# Shaping a minibinder for odorant-binding protein 50d

An arginine, flanked by two more, sits where a helix gives way to a loop in odorant-binding protein 50d from the melanogaster group of fruit flies. This protein is our target, and we approach it with a 76-residue minibinder. Every structure and binding effect we discuss is inferred by computation, and none has been observed experimentally.

The target sequence: MSDLSTLLLLLIMPPFLAADPDCSQRPDITSLKNCCRLPYLNLTSYNSQCGQYLVNGAHITPCSFECIFTAAKVLNGTSLITENVEKMLLPMLDSQEFVQVYVDGFNYCSGQEQAMVKSLKRRRMPTVGKCSSMAVMYGLCSHRYVYRNCPDSIWSKTAGCNDAREFSIHCEDKLTG

The starting binder: MEELLEQYKEDMEEIFDEMAENAEEDPDDEDLLSEEEVEYLRNEFKKQIEKFAKNPQDLFFLFLYFIYKLVFKDPQ

The predicted pose of the binder on its target:
Amino acid sequence: MSDLSTLLLLLIMPPFLAADPDCSQRPDITSLKNCCRLPYLNLTSYNSQCGQYLVNGAHITPCSFECIFTAAKVLNGTSLITENVEKMLLPMLDSQEFVQVYVDGFNYCSGQEQAMVKSLKRRRMPTVGKCSSMAVMYGLCSHRYVYRNCPDSIWSKTAGCNDAREFSIHCEDKLTG
Amino acid sequence: MEELLEQYKEDMEEIFDEMAENAEEDPDDEDLLSEEEVEYLRNEFKKQIEKFAKNPQDLFFLFLYFIYKLVFKDPQ
Repeated sequence: MSDLSTLLLLLIMPPFLAADPDCSQRPDITSLKNCCRLPYLNLTSYNSQCGQYLVNGAHITPCSFECIFTAAKVLNGTSLITENVEKMLLPMLDSQEFVQVYVDGFNYCSGQEQAMVKSLKRRRMPTVGKCSSMAVMYGLCSHRYVYRNCPDSIWSKTAGCNDAREFSIHCEDKLTG
Repeated sequence: MEELLEQYKEDMEEIFDEMAENAEEDPDDEDLLSEEEVEYLRNEFKKQIEKFAKNPQDLFFLFLYFIYKLVFKDPQ
């Protein structure tokens, strides 16, 4: 009887420990860098409407994202208008695979609207330049979804990156993807 | 690249300033970051943005990382 119990503990412990990271040990920020090797977002198609918030077609802030999402008709107040997301992303990304994983991310994130509003209120997150943070919150949420669901072809298969993704999957709040 | 970096610094400094002011005005609000926590994150941002932000994608990653830290109590 004790031998069977000892054997069951050994069988359970190794697989469980290997699959579940220690959530008290957040990976260093340098371990997260470049794990999902996405191409740069190309924002230049929004220069005429939003160029005041952009620096050479790059500058992701509350104001630039609010302007872009409004111009693309993907944001109405705090609500994401998901049927317009793919059209917004096509000029930003040069691969349909990357567009699709982001579309999937934004679709997931649209269901988190109320939780995002609540979190911003709790922290009294400021409106930088009088711009809403909701577009950046959808951007953050979708980017983290993409990180967890990164296409294998662009995932850096180092121990550091794999451990960081497992941490994100098991330890981090799903409100951000 | 230098202009982009300065714009991110300005945006984040405005956020840190307002959050520190809120913490000073309401020190007992458990939902707010404390003045000490805001100053810790401000100093970490200053260190990280100089240290390894070498291109627009790195700056994008760092910006989102700090927005996450400000909005959520993570990992718990």

That arginine is the target's R123. A binder loop lies against it, helix 1 runs past target H59 and M125, and helix 3 covers hydrophobic ground around target M137 and L140. We compare each variant with the current lead, initially the starting binder.

## E2K and K73Q

Together, E2K and K73Q are predicted to stabilize the complex. Binder position 2, in helix 1, makes no lasting contact either way. Loop residue K73 only grazes target R123, whereas Q73 hydrogen-bonds to it through the backbone. Removing a positive charge beside arginines may help, though neither change is tested alone. Both are carried forward.

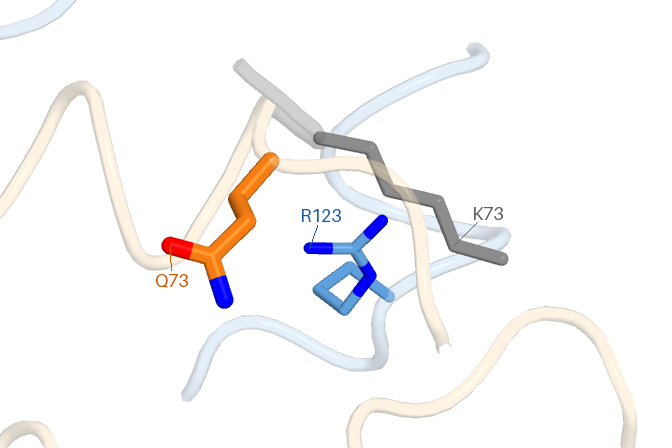
K73Q beside target R123, with the old side chain gray, the new one orange and target residues blue. Only one of the repeated predictions is pictured each time, with dashes for its possible hydrogen bonds; the text counts only contacts that most of the models share.

## Q57K and Y68V

With Q57K and Y68V in helix 3, predicted affinity is lower. K57 stays against target Y40 and adds a hydrogen bond to the target's L38 backbone. Y68 rests on target L140 and R144, but valine reaches only R144, so the lost bulk may outweigh the new bond.

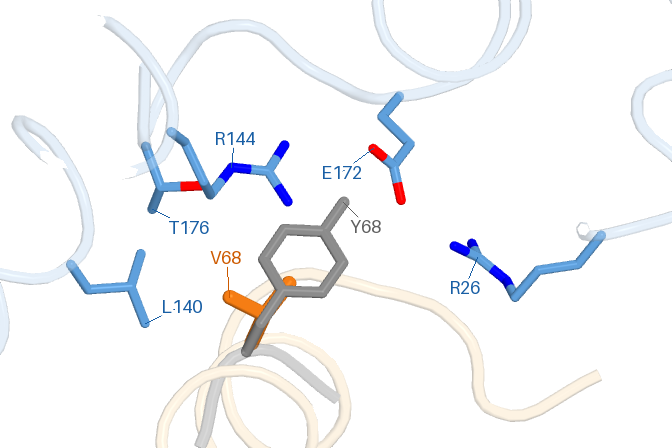
Y68V with target L140 and R144.

## D11E, F61K and L70Y

Combining D11E, F61K and L70Y is predicted to be severely damaging. In the current lead, D11 hydrogen-bonds to target H59, F61 lies against target I29, L32 and K33, and L70 touches target M125. The variant cannot be placed reliably, leaving the cause open, though lysine seems a poor match for a partly hydrophobic patch beside another lysine.

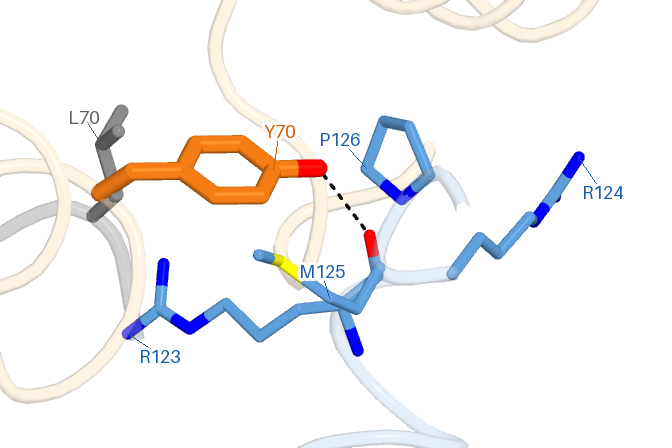
L70Y near target R123 and M125.

## F61Q and F63V

The modelled interface deteriorates with F61Q and F63V, both in helix 3. Q61 gives up the ring's packing and merely brushes target K33 and H143, while V63 loses target T61. Both changes remove aromatic surface, a likely cost that we cannot divide between them.

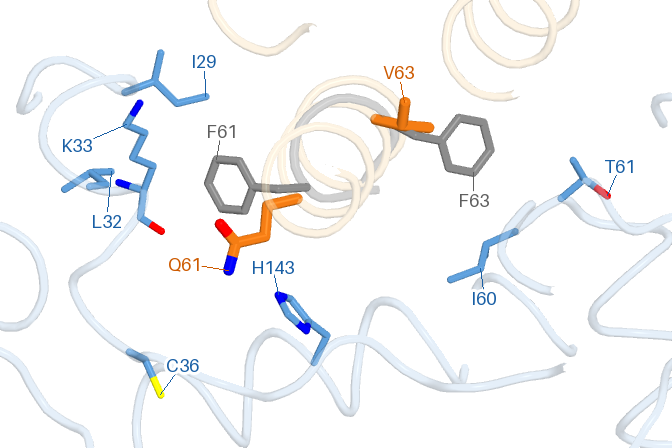
F61Q and F63V among target I29, L32, K33, T61 and H143.

## Y8V

Y8V, in helix 1, is predicted to be tolerated, and the current lead stays. Tyrosine leans on target H59 and hydrogen-bonds to the target's I60 backbone. Valine simply rests against I60, suggesting that hydrophobic contact can stand in for that bond.

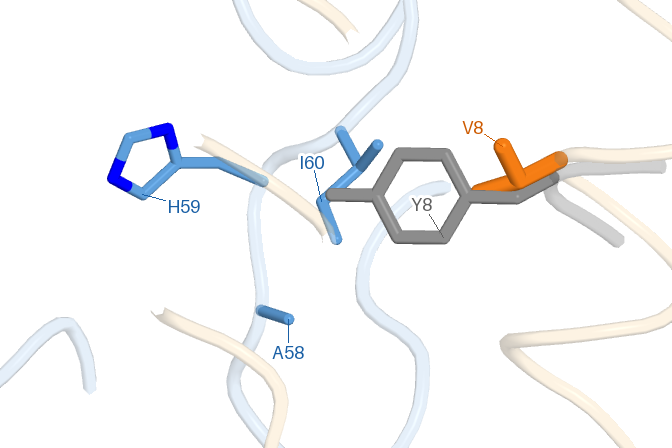
Y8V beside target H59 and I60.

## M19E and Q57R

M19E with Q57R is predicted to impair binding greatly. In helix 1, M19 spans target R123, M125 and P126, but glutamate keeps only P126. R57 trades packing on target Y40 for hydrogen bonds to K33, N34 and L38. These apparently cannot offset the losses across the interface, which include binder D29's salt bridge to target R124.

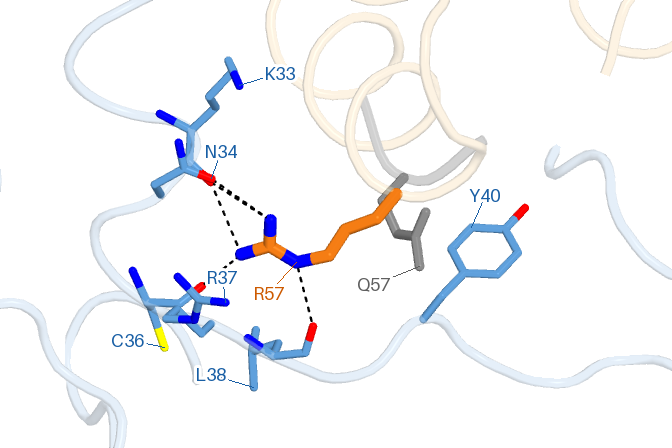
Q57R with target K33, N34, L38 and Y40.

## D26W, L32Q and F61W

Predicted affinity is far lower with D26W, L32Q and F61W. In the binder's loop, W26 gives up the salt bridge to target R124, and Q32 loses leucine's snug contact with R123 and R124. W61 moves from around target I29 toward F65, L140 and H143, and the whole binder shifts. Any of these changes could be responsible.

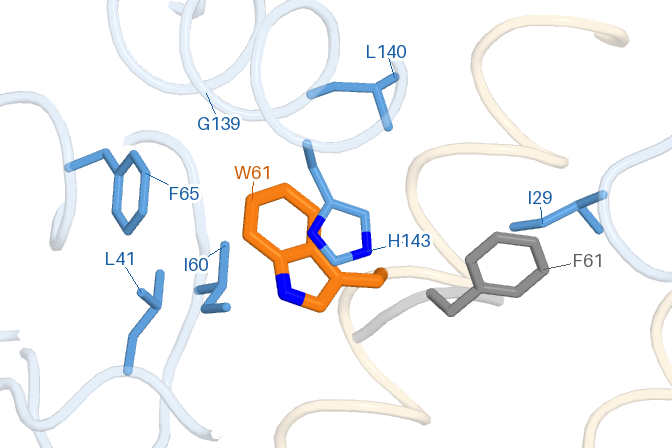
F61W with target I29, F65, L140 and H143.

## Y8F, E14M and I15E

Y8F, E14M and I15E, all in helix 1, are predicted to destabilize the complex sharply. No dependable binding position emerges. Y8 loses its hydrogen-bonding hydroxyl, and E14 only skims the target to begin with. I15 normally nestles against target M125, P126 and V128, so a charge there is a plausible but unproven cause.

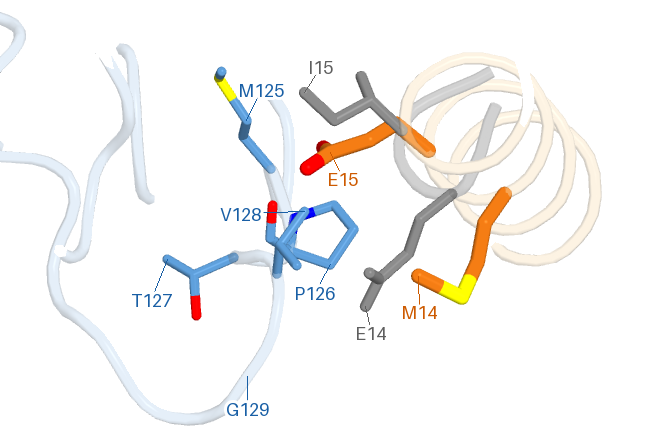
I15E and E14M along the target loop from M125 to G129.

## F52Q

F52Q, in helix 2, leaves predicted affinity about the same and is not kept. The ring covers target I29, T30 and K33. Glutamine lets go of I29 but hydrogen-bonds to T30 and, through the backbone, to K33, apparently an even exchange.

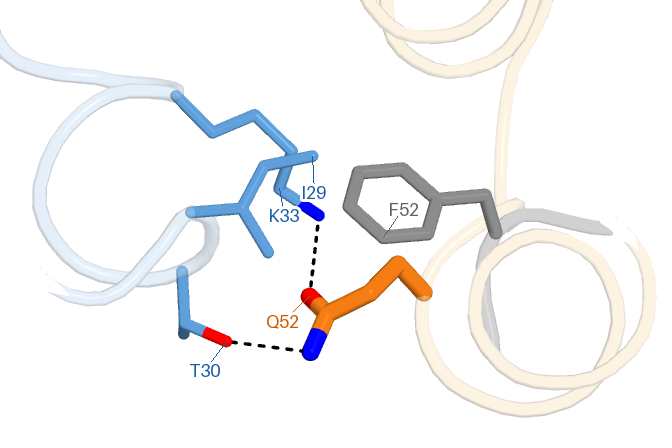
F52Q beside target I29, T30 and K33.

## Y8K

Y8K is predicted to be highly damaging. Lysine keeps the hydrogen bond to the target's I60 backbone but loses the packing on H59, and binder L4 and F63 lose contacts too. Since valine manages without that bond, this position probably cares more about having an uncharged, hydrophobic side chain.

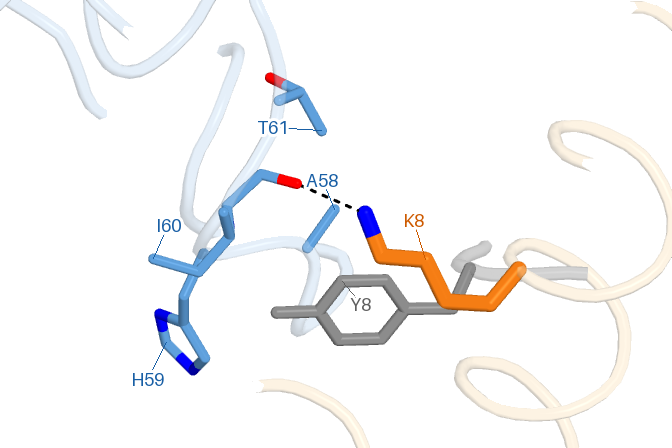
Y8K beside target H59 and I60.

## F52M

The modelled interface holds roughly level with F52M, and the current lead stands. Methionine retains target K33 while releasing I29 and T30. Taken with the glutamine result, this suggests that the ring is dispensable.

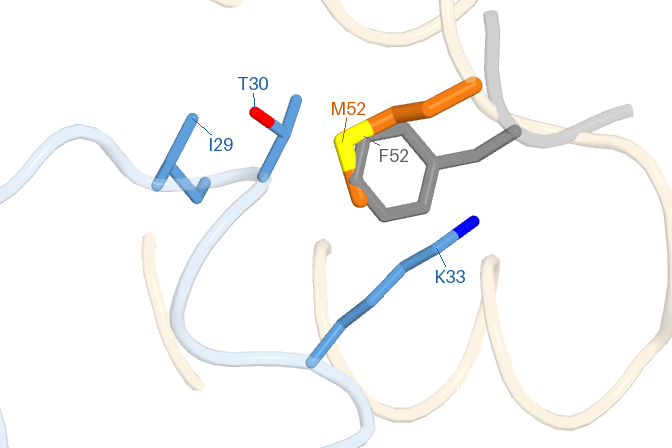
F52M with target I29, T30 and K33.

## M19S and P56M

With M19S and P56M, the modelled interface deteriorates badly. Serine is left just grazing target P126, while M56, in helix 3, exchanges target A58 for Y40. As with M19E, binder I15 also loses target M125. That pattern suggests M19 supports the local packing, though it is never changed alone.

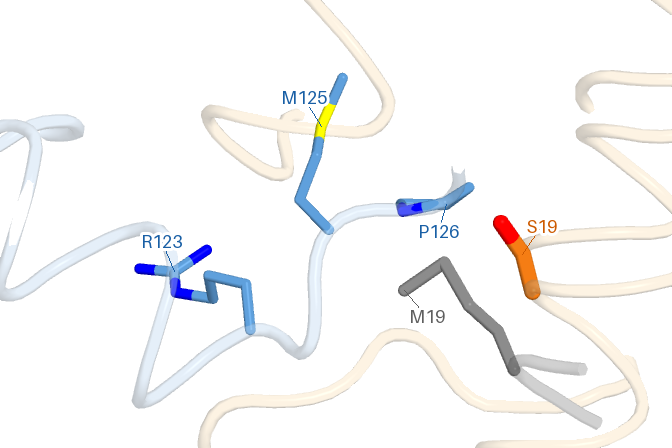
M19S near target R123, M125 and P126.

## L64F

L64F, in helix 3, is predicted to improve binding. Leucine touches target L140 and H143, and phenylalanine keeps both while reaching I60 and G139. Glycine has no side chain, so it probably leaves a hollow that the larger ring fills. This variant becomes the current lead.

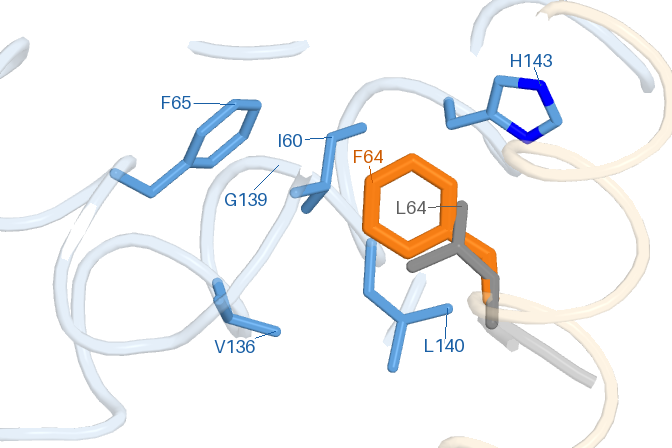
L64F among target I60, G139, L140 and H143.

## E18Q and F72N

E18Q plus F72N is predicted to destabilize the complex. Binder position 18 touches target P126 with either side chain. At the end of helix 3, F72 sits among target S119, M137, L175 and T176, and asparagine abandons them for a backbone hydrogen bond to R123. The lost packing is the likelier cost.

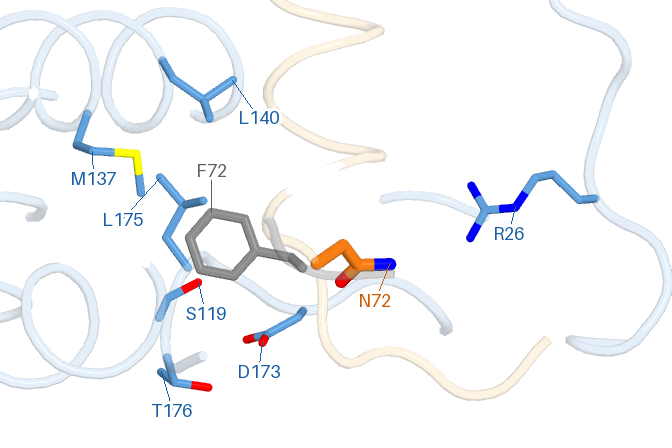
F72N with target S119, M137, L175 and T176.

## F52Q and F72N

For F52Q with F72N, predicted affinity is lower. Q52 keeps hold of target K33 but loses T30, and N72 again swaps the ring's packing for the bond to target R123. Because F52Q is neutral on the earlier lead, suspicion falls on F72N.

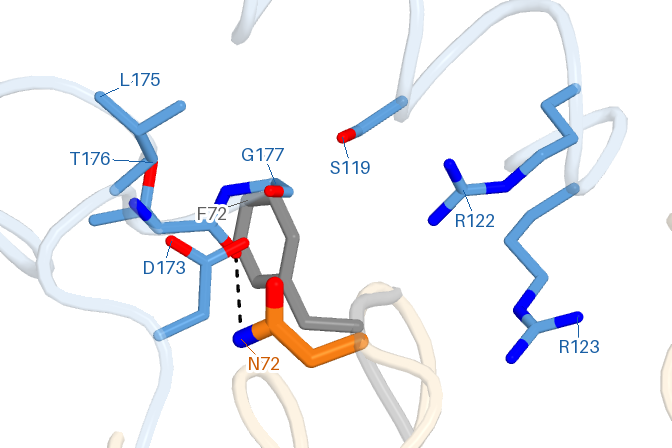
F72N near target S119, R123, L175 and T176.

## F63W

F63W is predicted to impair binding. In the current lead, this ring meets target I60 and V136. Tryptophan keeps only V136, and binder V71 loses its backbone hydrogen bond to target R123. The larger ring may fit poorly enough to disturb helix 3.

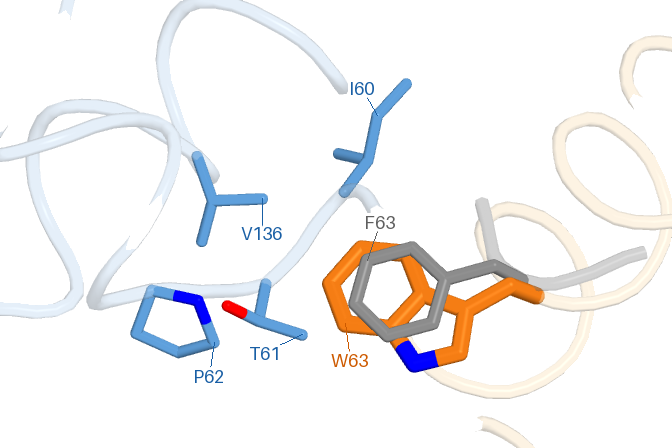
F63W beside target I60 and V136.

## D11A, N55T and F72N

The combination of D11A, N55T and F72N is predicted to be damaging. A11 forfeits the hydrogen bond to target H59, and loop position 55 makes no stable contact before or after. N72 once more leaves the patch around target M137, the common thread in the variants that carry it.

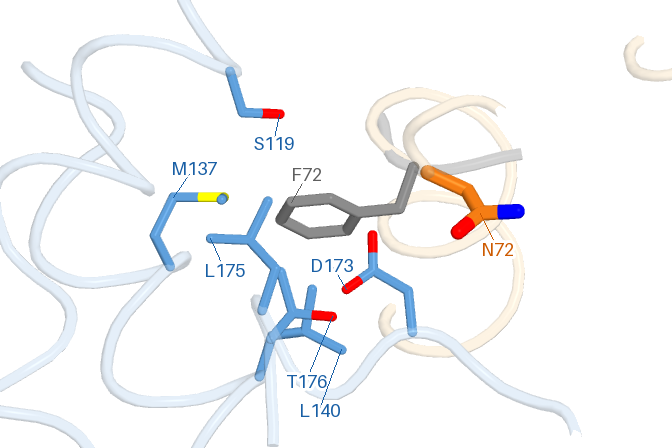
F72N with target S119, M137, L175 and T176.

## D11A, E18Q and F60L

D11A, E18Q and F60L together are predicted to be advantageous, and all are kept. A11 trades the bond to target H59 for packing on P62, and Q18 releases target P126. In helix 3, L60 keeps target I60 and gains F65, leaving Y40, L41 and A58. Binder Q7 and Y8 slide from target H59 toward T61. Smaller side chains may let helix 1 settle differently, but no single change can take the credit.

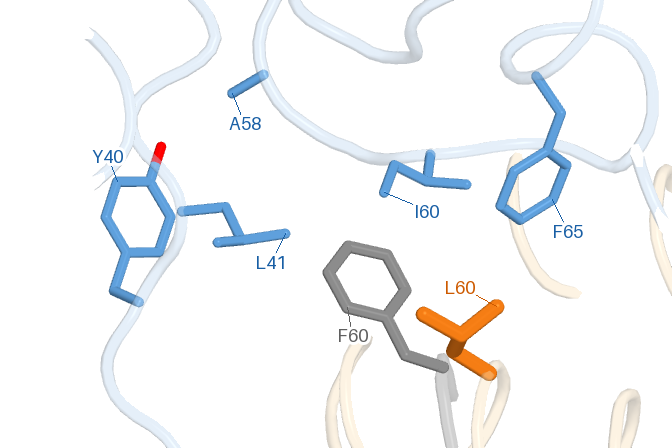
F60L among target Y40, L41, A58, I60 and F65.

## The resulting design

The best design overall carries E2K, D11A, E18Q, F60L, L64F and K73Q. Its interface is modelled with confidence, and its predicted affinity is far higher than the starting binder's.

Its sequence: MKELLEQYKEAMEEIFDQMAENAEEDPDDEDLLSEEEVEYLRNEFKKQIEKFAKNPQDLLFLFFYFIYKLVFQDPQ

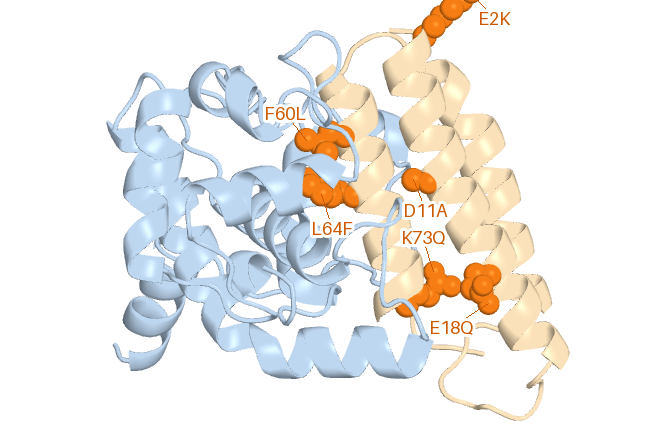
The final complex, with the target pale blue, the binder pale orange and the changed side chains as orange spheres.

## What this target wants

The predictions favor a hydrophobic face on binder helix 3, sized to its surroundings. The clearest evidence is for phenylalanine at 64, against target G139, L140 and H143, and for phenylalanine over tryptophan at 63. Combined changes also support keeping F61, Y68 and especially F72, which covers target M137. Leucine suits position 60 alongside A11 and Q18.

In helix 1, the predictions favor an uncharged, hydrophobic residue at 8 and, less certainly, I15 and M19 near target M125 and R123. Around the target's arginines, the best design uses binder D26 and D29 for salt bridges to R124, and L32 and neutral Q73 against R123. Binder position 52 accepts aromatic, aliphatic or polar side chains.

The predictions argue against putting charges into hydrophobic contacts, and against giving up the main helix 3 packing for extra hydrogen bonds.